# Side-chain swaps in a nanobody against an actinomycete secreted protein

The site on this secreted actinomycete protein posed a mixed chemical problem. Acidic side chains, which are costly to strip of water, lay beside aromatic and aliphatic strand residues, which favor burial. The binder, a 125-residue nanobody, had to accommodate both. All structures and binding changes were computed, not measured in the lab.

Target sequence: MVVTPDTLIRPRPVNHYRMFLTCYGDEFTYGWHHVDLFVHDELGREVNWVHWTVEADGPEAADASVRREEPDLVRTTPWEHHVSEFGMHYWTAEAAWD

Starting nanobody: QVQLVESGGGSVQAGGSLRLSCAASGTTDSLKFMGWFRQAPGKEREGVAALHTRGSMKYYADSVKGRFTVSLDNAKNTVYLQMNSLKPEDTALYYCAATEKNLGYPLEVENYDYWGQGTQVTVSA

The predicted pose of the binder on its target:
Amino acid sequence: MVVTPDTLIRPRPVNHYRMFLTCYGDEFTYGWHHVDLFVHDELGREVNWVHWTVEADGPEAADASVRREEPDLVRTTPWEHHVSEFGMHYWTAEAAWD
Amino acid sequence: QVQLVESGGGSVQAGGSLRLSCAASGTTDSLKFMGWFRQAPGKEREGVAALHTRGSMKYYADSVKGRFTVSLDNAKNTVYLQMNSLKPEDTALYYCAATEKNLGYPLEVENYDYWGQGTQVTVSA
Repeated sequence: MVVTPDTLIRPRPVNHYRMFLTCYGDEFTYGWHHVDLFVHDELGREVNWVHWTVEADGPEAADASVRREEPDLVRTTPWEHHVSEFGMHYWTAEAAWD
Repeated sequence: QVQLVESGGGSVQAGGSLRLSCAASGTTDSLKFMGWFRQAPGKEREGVAALHTRGSMKYYADSVKGRFTVSLDNAKNTVYLQMNSLKPEDTALYYCAATEKNLGYPLEVENYDYWGQGTQVTVSA
């Protein structure tokens, strides 16, 4: 696309939204094993949140659950490990439609 | 080509329930998202609920969360909208829609290629 002043008004592209996965690794979930999928618009605002139950904590079970629950969705980044101020372990990754 | 046929509309009193059905026929294997939209008199068509046909993700407008449920029966190529705790403001012509595109946010009218003719839902006080 050739950029000119007229092209500052652009059509809305497909996959303009970003999707993020989060999974958890400790008992701070009180045995509630789940994966979150967050959808953000182009301005970074959360526009949807979906979750499902998994059999176990952590990234391996999360990856298996995505293949089961949303087979068209692929994780596009490595899982990044985090520890919250309260000692909760969690992992985040970006996802996209395959 | 895909054809969509809605059914199940009608009149109910506030607090009641209805179940809408949308039967899809034709080349339905290519469909990625299906959903429900509605248009009240004097208003623009708005997204109500949608789902990813190849997975389990479902989306709901804030105004219907906790009251409406969208579901898909793949064997029948039929999407349903279960509408509970109906309110007068839910009164509208309800449309089924479908697209062959994967969508980040599936409640936008402009992203859908196939549309049914609509089924009327009327909720009286």

Numbering ran sequentially along each chain, not by an antibody scheme. Initially, the binder's CDR2 loop met target Glu69, Glu70, Asp72 and Asn48, CDR3 reached target Tyr17 and Val47, and all three CDRs touched target Trp97. Each design was made from, and compared with, the best so far, called the parent.

## 1. R54V/S56D

In the model, R54V/S56D appeared to leave the binder worse at binding. In CDR2, Arg54 had formed a salt bridge with target Asp72, and Ser56 had hydrogen-bonded to target Glu69 and Glu70. The variant could not be placed reliably, but shifting the charge negative beside these acids plausibly caused repulsion.

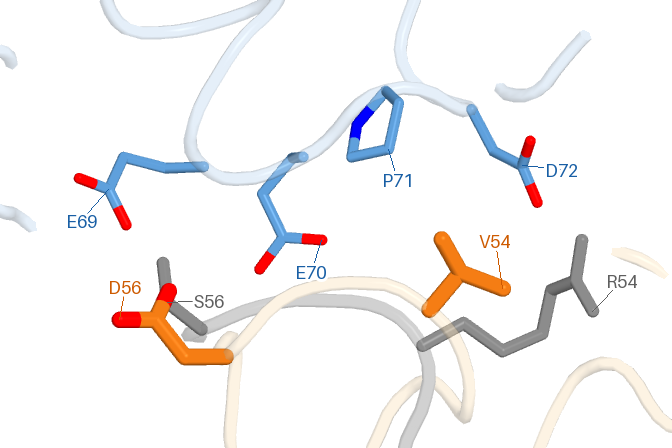
R54V/S56D near target Glu69, Glu70 and Asp72, with old side chains gray, new ones orange and target residues blue. Each close-up shows one of several predicted models, with close polar atoms joined by dashes; the text follows the consensus of the predictions, so the two can differ.

## 2. H52R

One would expect the H52R variant to bind about as tightly as the parent, which was retained. His52 in CDR2 had hydrogen-bonded to target Glu70 and Asp72 and rested against target Trp97. Arginine suited acidic neighbors in principle, but its contacts remained uncertain.

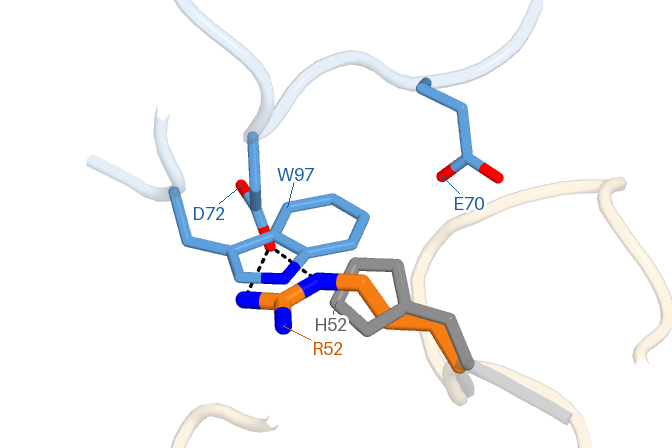
H52R with target Glu70, Asp72 and Trp97.

## 3. H52F/Y59F

Predicted binding after H52F/Y59F was on par with that of the parent, and neither swap was kept. Both retained a ring while removing hydrogen-bonding groups, at position 52 by the target's acids and at 59 by its Asn48. No dependable pose emerged to explain the tolerance.

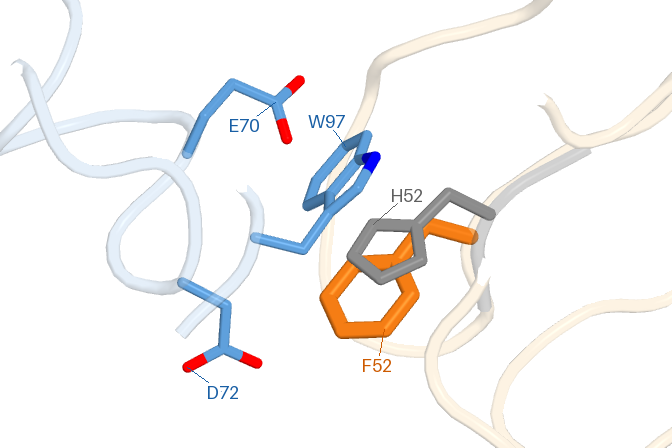
H52F with target Glu70, Asp72 and Trp97.

## 4. R54E/S56E

The predicted effect of R54E/S56E was weaker binding. Two carboxylates replaced the CDR2 side chains that had bonded to target Asp72 and Glu69. The pose was uncertain, but as in design 1, charge repulsion was a reasonable inference.

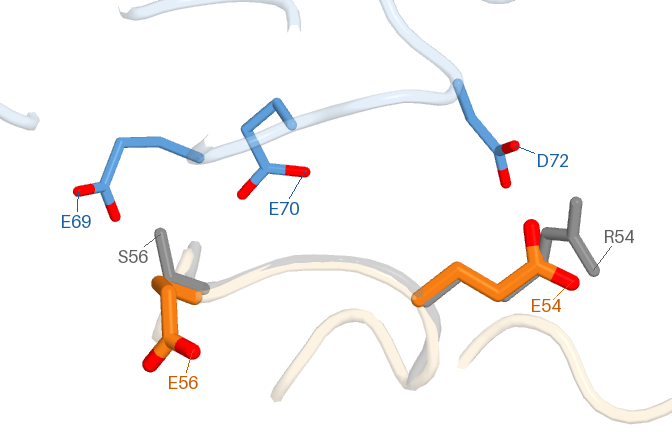
R54E/S56E laid onto the parent's pose, with target Glu69, Glu70 and Asp72.

## 5. Y59T

For Y59T, the prediction was much better binding, and this design became the parent. Tyr59 had only leaned on target Asn48, whereas Thr59 hydrogen-bonded to it. Binder Gly104 and Tyr105 also reached Asn48, although Met57 lost packing against target Leu37 and Glu70. The smaller side chain may have let both loops close around the amide.

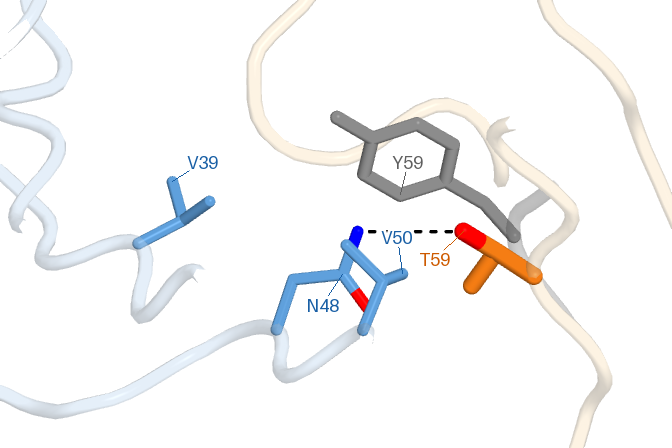
Y59T with target Val39, Asn48 and Val50.

## 6. H52R/S56H

H52R/S56H appeared to improve modelled binding and was carried forward. Arg52 kept histidine's packing on target Trp97, formed a salt bridge with Asp72 and hydrogen-bonded to the Pro71 backbone. His56, like serine, bonded to target Glu69 and Glu70, but also packed against Trp52 and Glu70.

Target Asp72 lost binder Arg54 as a partner and gained Lys32 and Asn102. H52R alone had been neutral in an earlier parent, so the gain could not be assigned to either swap.

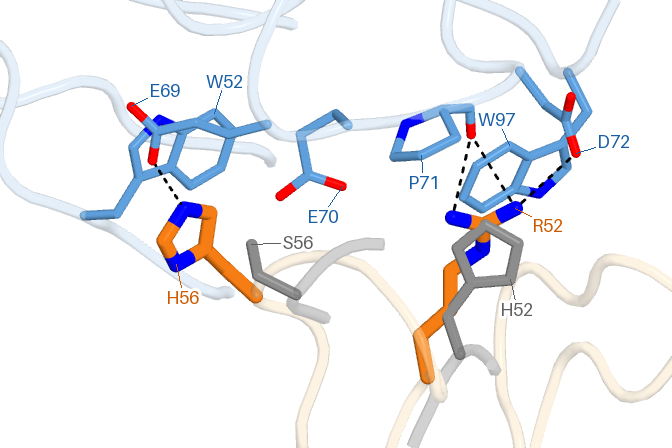
H52R/S56H with target Trp52, Glu69, Glu70, Pro71, Asp72 and Trp97.

## 7. R52L/N111M

The R52L/N111M variant would be expected to bind far more weakly than the parent. Leucine could not reproduce Arg52's bonds to target Pro71 and Asp72, while Asn111 in CDR3 had made no lasting contact. Suspicion therefore fell on position 52, though no trustworthy pose supported it.

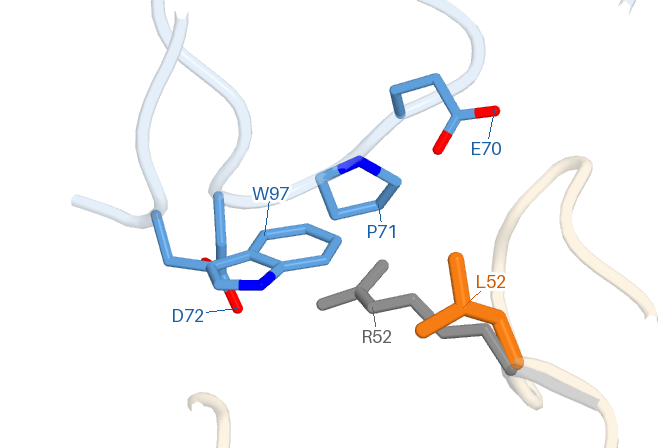
R52L laid onto the parent's pose, with target Glu70, Pro71, Asp72 and Trp97.

## 8. G55E/D113Y

Computed binding after G55E/D113Y was far worse than the parent's. Gly55 had grazed target Glu69 and Glu70, but neither new residue held a steady contact. Bonds from binder Arg52, His56 and Asn102 to target Pro71, Glu70 and Asp72 were lost, although Arg52 gained a salt bridge to Glu70. Replacing the flexible glycine with an acid may have disturbed CDR2.

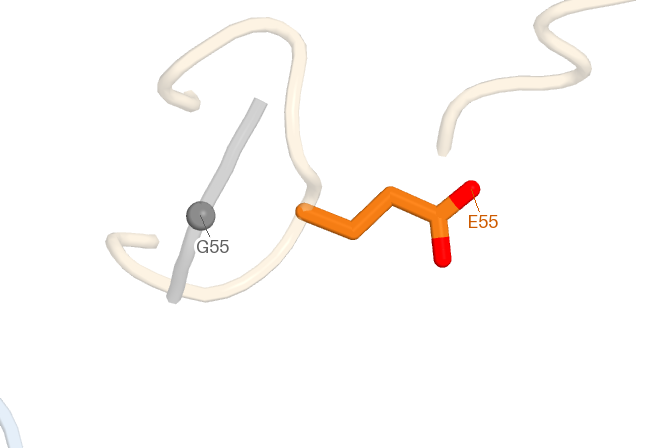
G55E, with the parent laid onto the new pose and no target residue close enough to draw.

## 9. N102H/L103Y

N102H/L103Y was predicted to make binding much weaker. In CDR3, Asn102 had hydrogen-bonded to target Asp72 and packed against Trp97, which the Leu103 backbone also bonded. Two rings may have crowded this spot, but the variant's placement was unreliable.

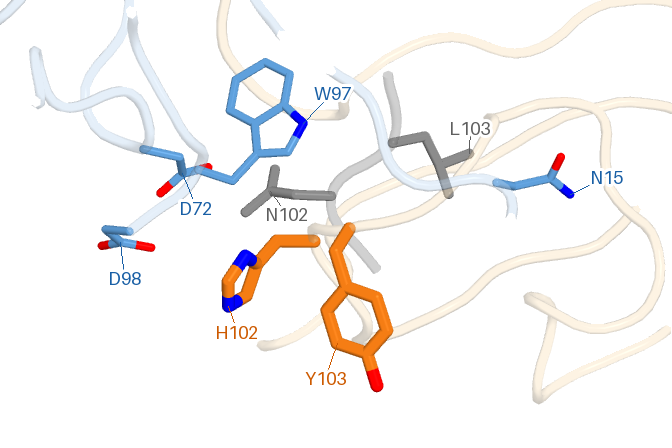
N102H/L103Y with target Asn15, Asp72, Trp97 and Asp98.

## 10. G104S/Y112F

G104S/Y112F came out with better predicted binding and became the parent. Gly104 had only brushed the target, whereas Ser104 packed against its Tyr17 and Met19, perhaps filling a small gap. Position 112 made no steady contact with either side chain. In CDR2, Met57 gained packing on target Trp97, and the Lys58 backbone bonded to target Asn48.

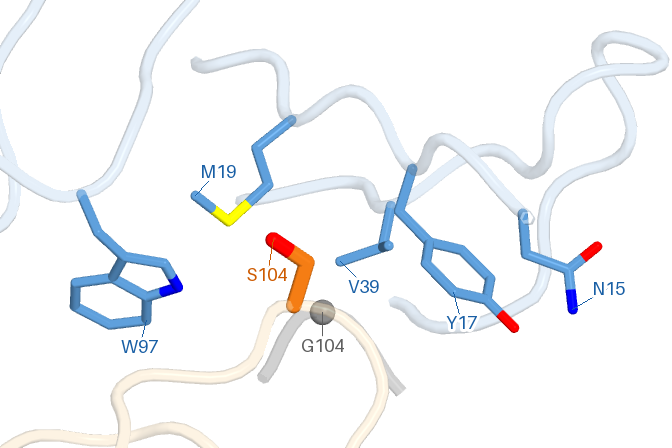
G104S with target Asn15, Tyr17, Met19, Val39 and Trp97.

## 11. T59Y

In the model, the reversion T59Y left the binder worse at binding. Tyrosine still packed against target Asn48 but lost threonine's hydrogen bond, and added packing by binder Phe33 and Met57 did not compensate. Together with design 5, this isolated a preference for threonine over tyrosine here.

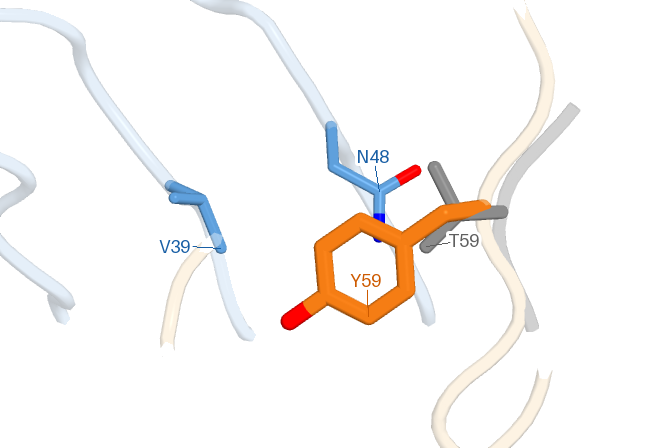
T59Y with target Val39 and Asn48.

## 12. H56V/N102L

One would expect the H56V/N102L variant to bind more weakly than the parent. Both aliphatic side chains still packed against the target, but the hydrogen bonds from His56 to target Glu69 and from Asn102 to target Asp72 disappeared. Covering carboxylates without bonding to them was probably unfavorable.

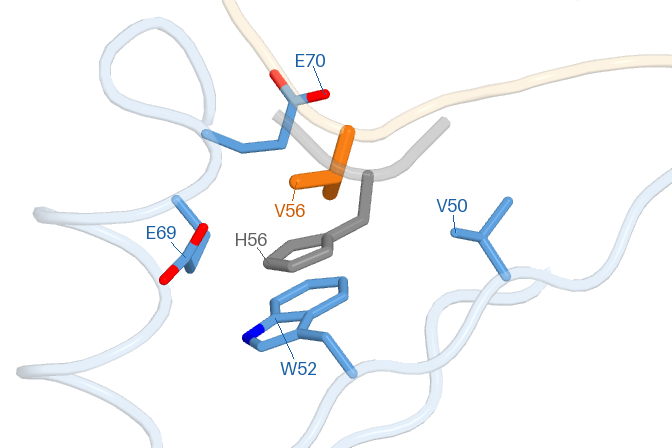
H56V with target Val50, Trp52, Glu69 and Glu70.

## 13. K32P/L103Q

Predicted binding after K32P/L103Q fell far below the parent's. Proline removed the CDR1 salt bridge from Lys32 to target Asp72, while Gln103 kept the backbone bond to target Trp97. Binder Asn102 also let go of Asp72 as Arg54 returned to it. Disruption of this polar cluster may have contributed, but the swaps were not separated.

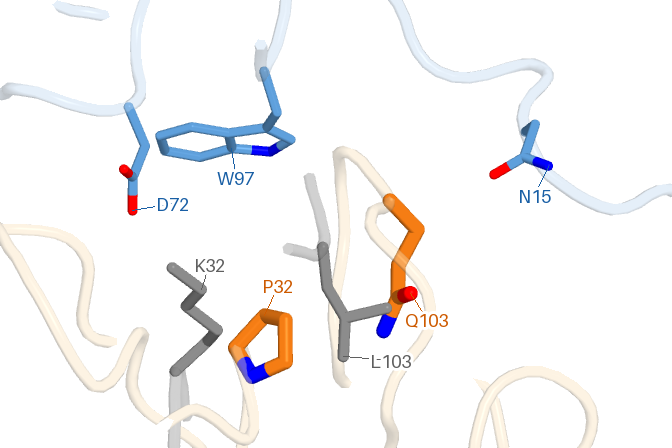
K32P/L103Q with target Asn15, Asp72 and Trp97.

## 14. F33Y/S104R

The expected effect of F33Y/S104R was much weaker binding. Position 33 in CDR1 only skimmed target Trp97 with either ring. Arg104 lay against target Asn15 instead of Tyr17 and Met19, and the binder shifted, breaking Lys32's salt bridge to target Asp72. Arginine was possibly too large for the space serine had occupied.

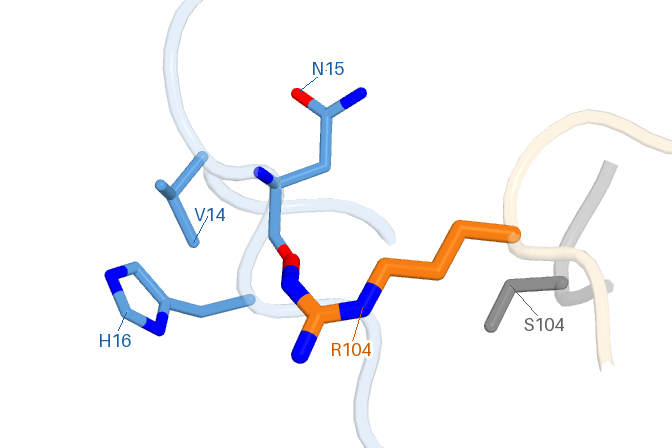
S104R, with the parent laid onto the new pose, near target Val14, Asn15 and His16.

## 15. K58G/L103F

For K58G/L103F, the prediction was far worse binding. Positions 58 and 103 kept their backbone bonds to target Asn48 and Trp97, respectively. Binder Glu108 lost its bond to target Asn15 and its packing on Tyr17, but the contacts did not readily explain so large a drop.

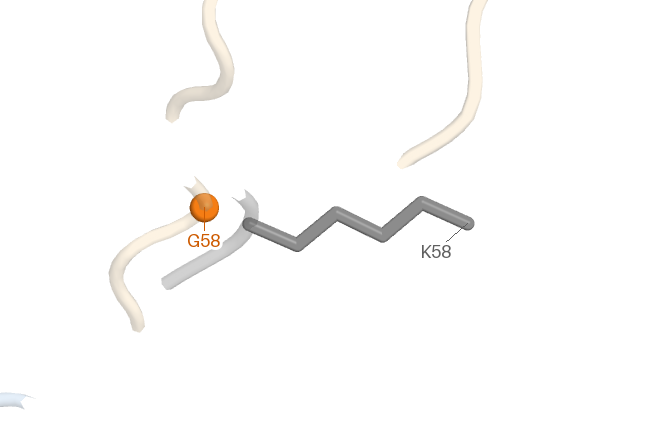
K58G, with no target residue close enough to draw.

## 16. H56Y/L103F

H56Y/L103F appeared to leave modelled binding far worse. Tyr56 kept histidine's bonds to target Glu69 and Glu70, and Phe103 kept the backbone bond to target Trp97. Binder Arg52 traded target Pro71 for Glu70, and Glu108 again lost packing on target Tyr17. The swap shared with design 15 implicated Phe103, without isolating it.

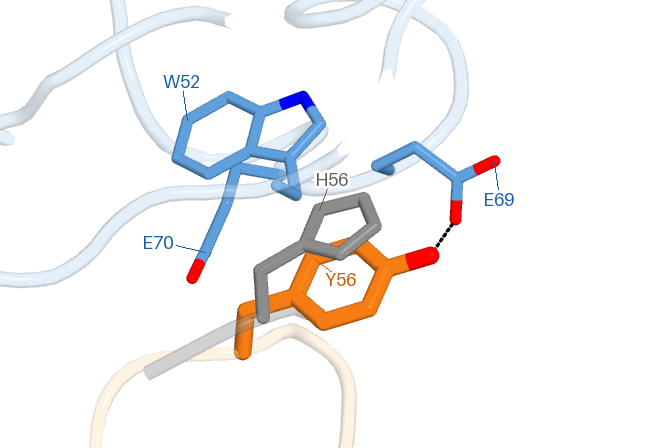
H56Y with target Trp52, Glu69 and Glu70.

## 17. R52G/Y105D

The R52G/Y105D variant would be expected to bind much more weakly. Glycine gave up Arg52's hold on target Pro71, Asp72 and Trp97. Asp105 hydrogen-bonded to target Tyr17 but lacked tyrosine's packing against Val47. The binder shifted, plausibly because both ends of the interface had lost large side chains.

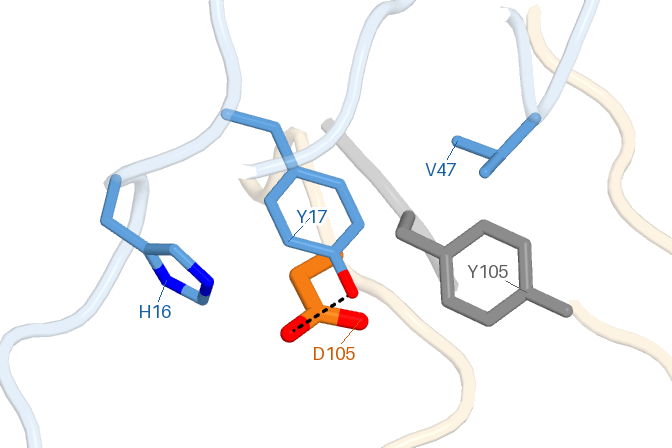
Y105D with target His16, Tyr17 and Val47.

## 18. M57I/S104G

Computed binding after M57I/S104G matched that of the parent, which was retained. Ile57 kept methionine's contact with target Trp97 and added Leu37, while Gly104 gave up serine's packing on target Tyr17 and Met19. The effects may have cancelled, or both may have been small.

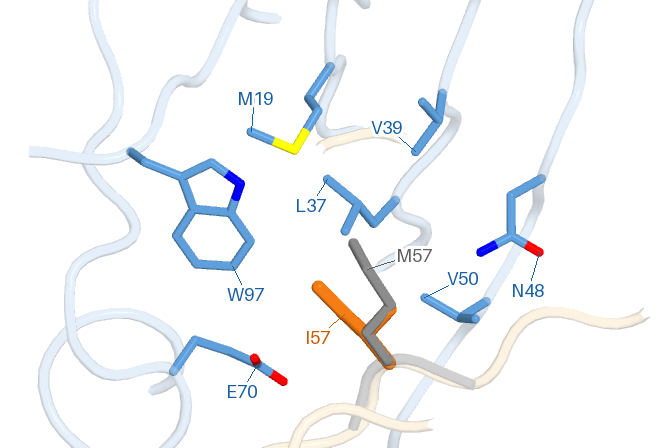
M57I with target Met19, Leu37, Val50 and Trp97.

## 19. K58N/L103V

K58N/L103V was predicted to weaken binding. The backbone bonds to target Asn48 and Trp97 both persisted, so the contacts offered no explanation. Asparagine removed a positive charge and valine added branching near the backbone, and either could have mattered.

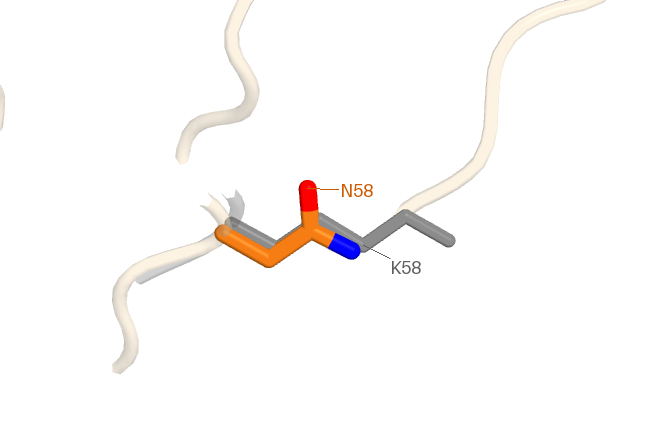
K58N, with no target residue close enough to draw.

## Final design and site preferences

Design 10, carrying H52R/S56H/Y59T/G104S/Y112F, was the best overall. Its interface was modelled with confidence, and its predicted binding far exceeded that of the starting nanobody.

Final sequence: QVQLVESGGGSVQAGGSLRLSCAASGTTDSLKFMGWFRQAPGKEREGVAALRTRGHMKTYADSVKGRFTVSLDNAKNTVYLQMNSLKPEDTALYYCAATEKNLSYPLEVENFDYWGQGTQVTVSA

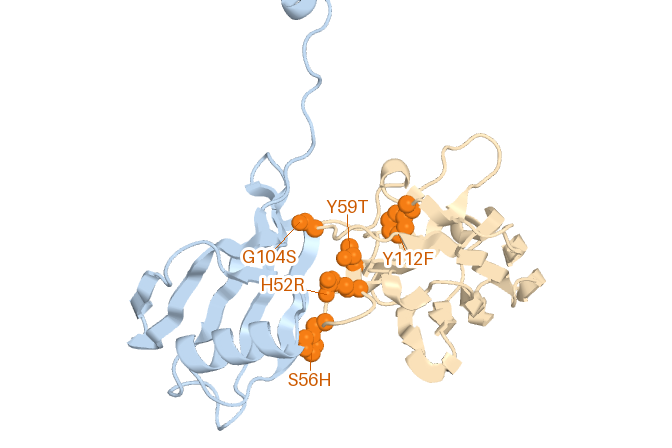
The final complex, with the target pale blue, the binder pale orange and side chains that differ from the start as orange spheres.

The predictions favored cationic and hydrogen-bonding side chains facing the target's acids: binder Lys32, Arg52 and Asn102 around Asp72, and His56 against Glu69, Glu70 and Trp52. At target Asn48, they favored a small hydroxyl-bearing residue, Thr59, the only gain traced to a single swap.

The target's nonpolar surface was best served by methionine or isoleucine at binder position 57 against Trp97, a small residue at 104 near Tyr17 and Met19, and Tyr105 across Tyr17 and Val47. Binder Glu108 added hydrogen bonds to target Asn15 and Tyr17.

The predictions argued against acids at binder positions 54 to 56, aliphatic replacements for the donors facing the target's carboxylates, and bulk at 104. They also favored keeping Lys58 and Leu103, although these bonded through their backbones. Because these cautions all came from paired swaps, they were less certain than the case against tyrosine at 59.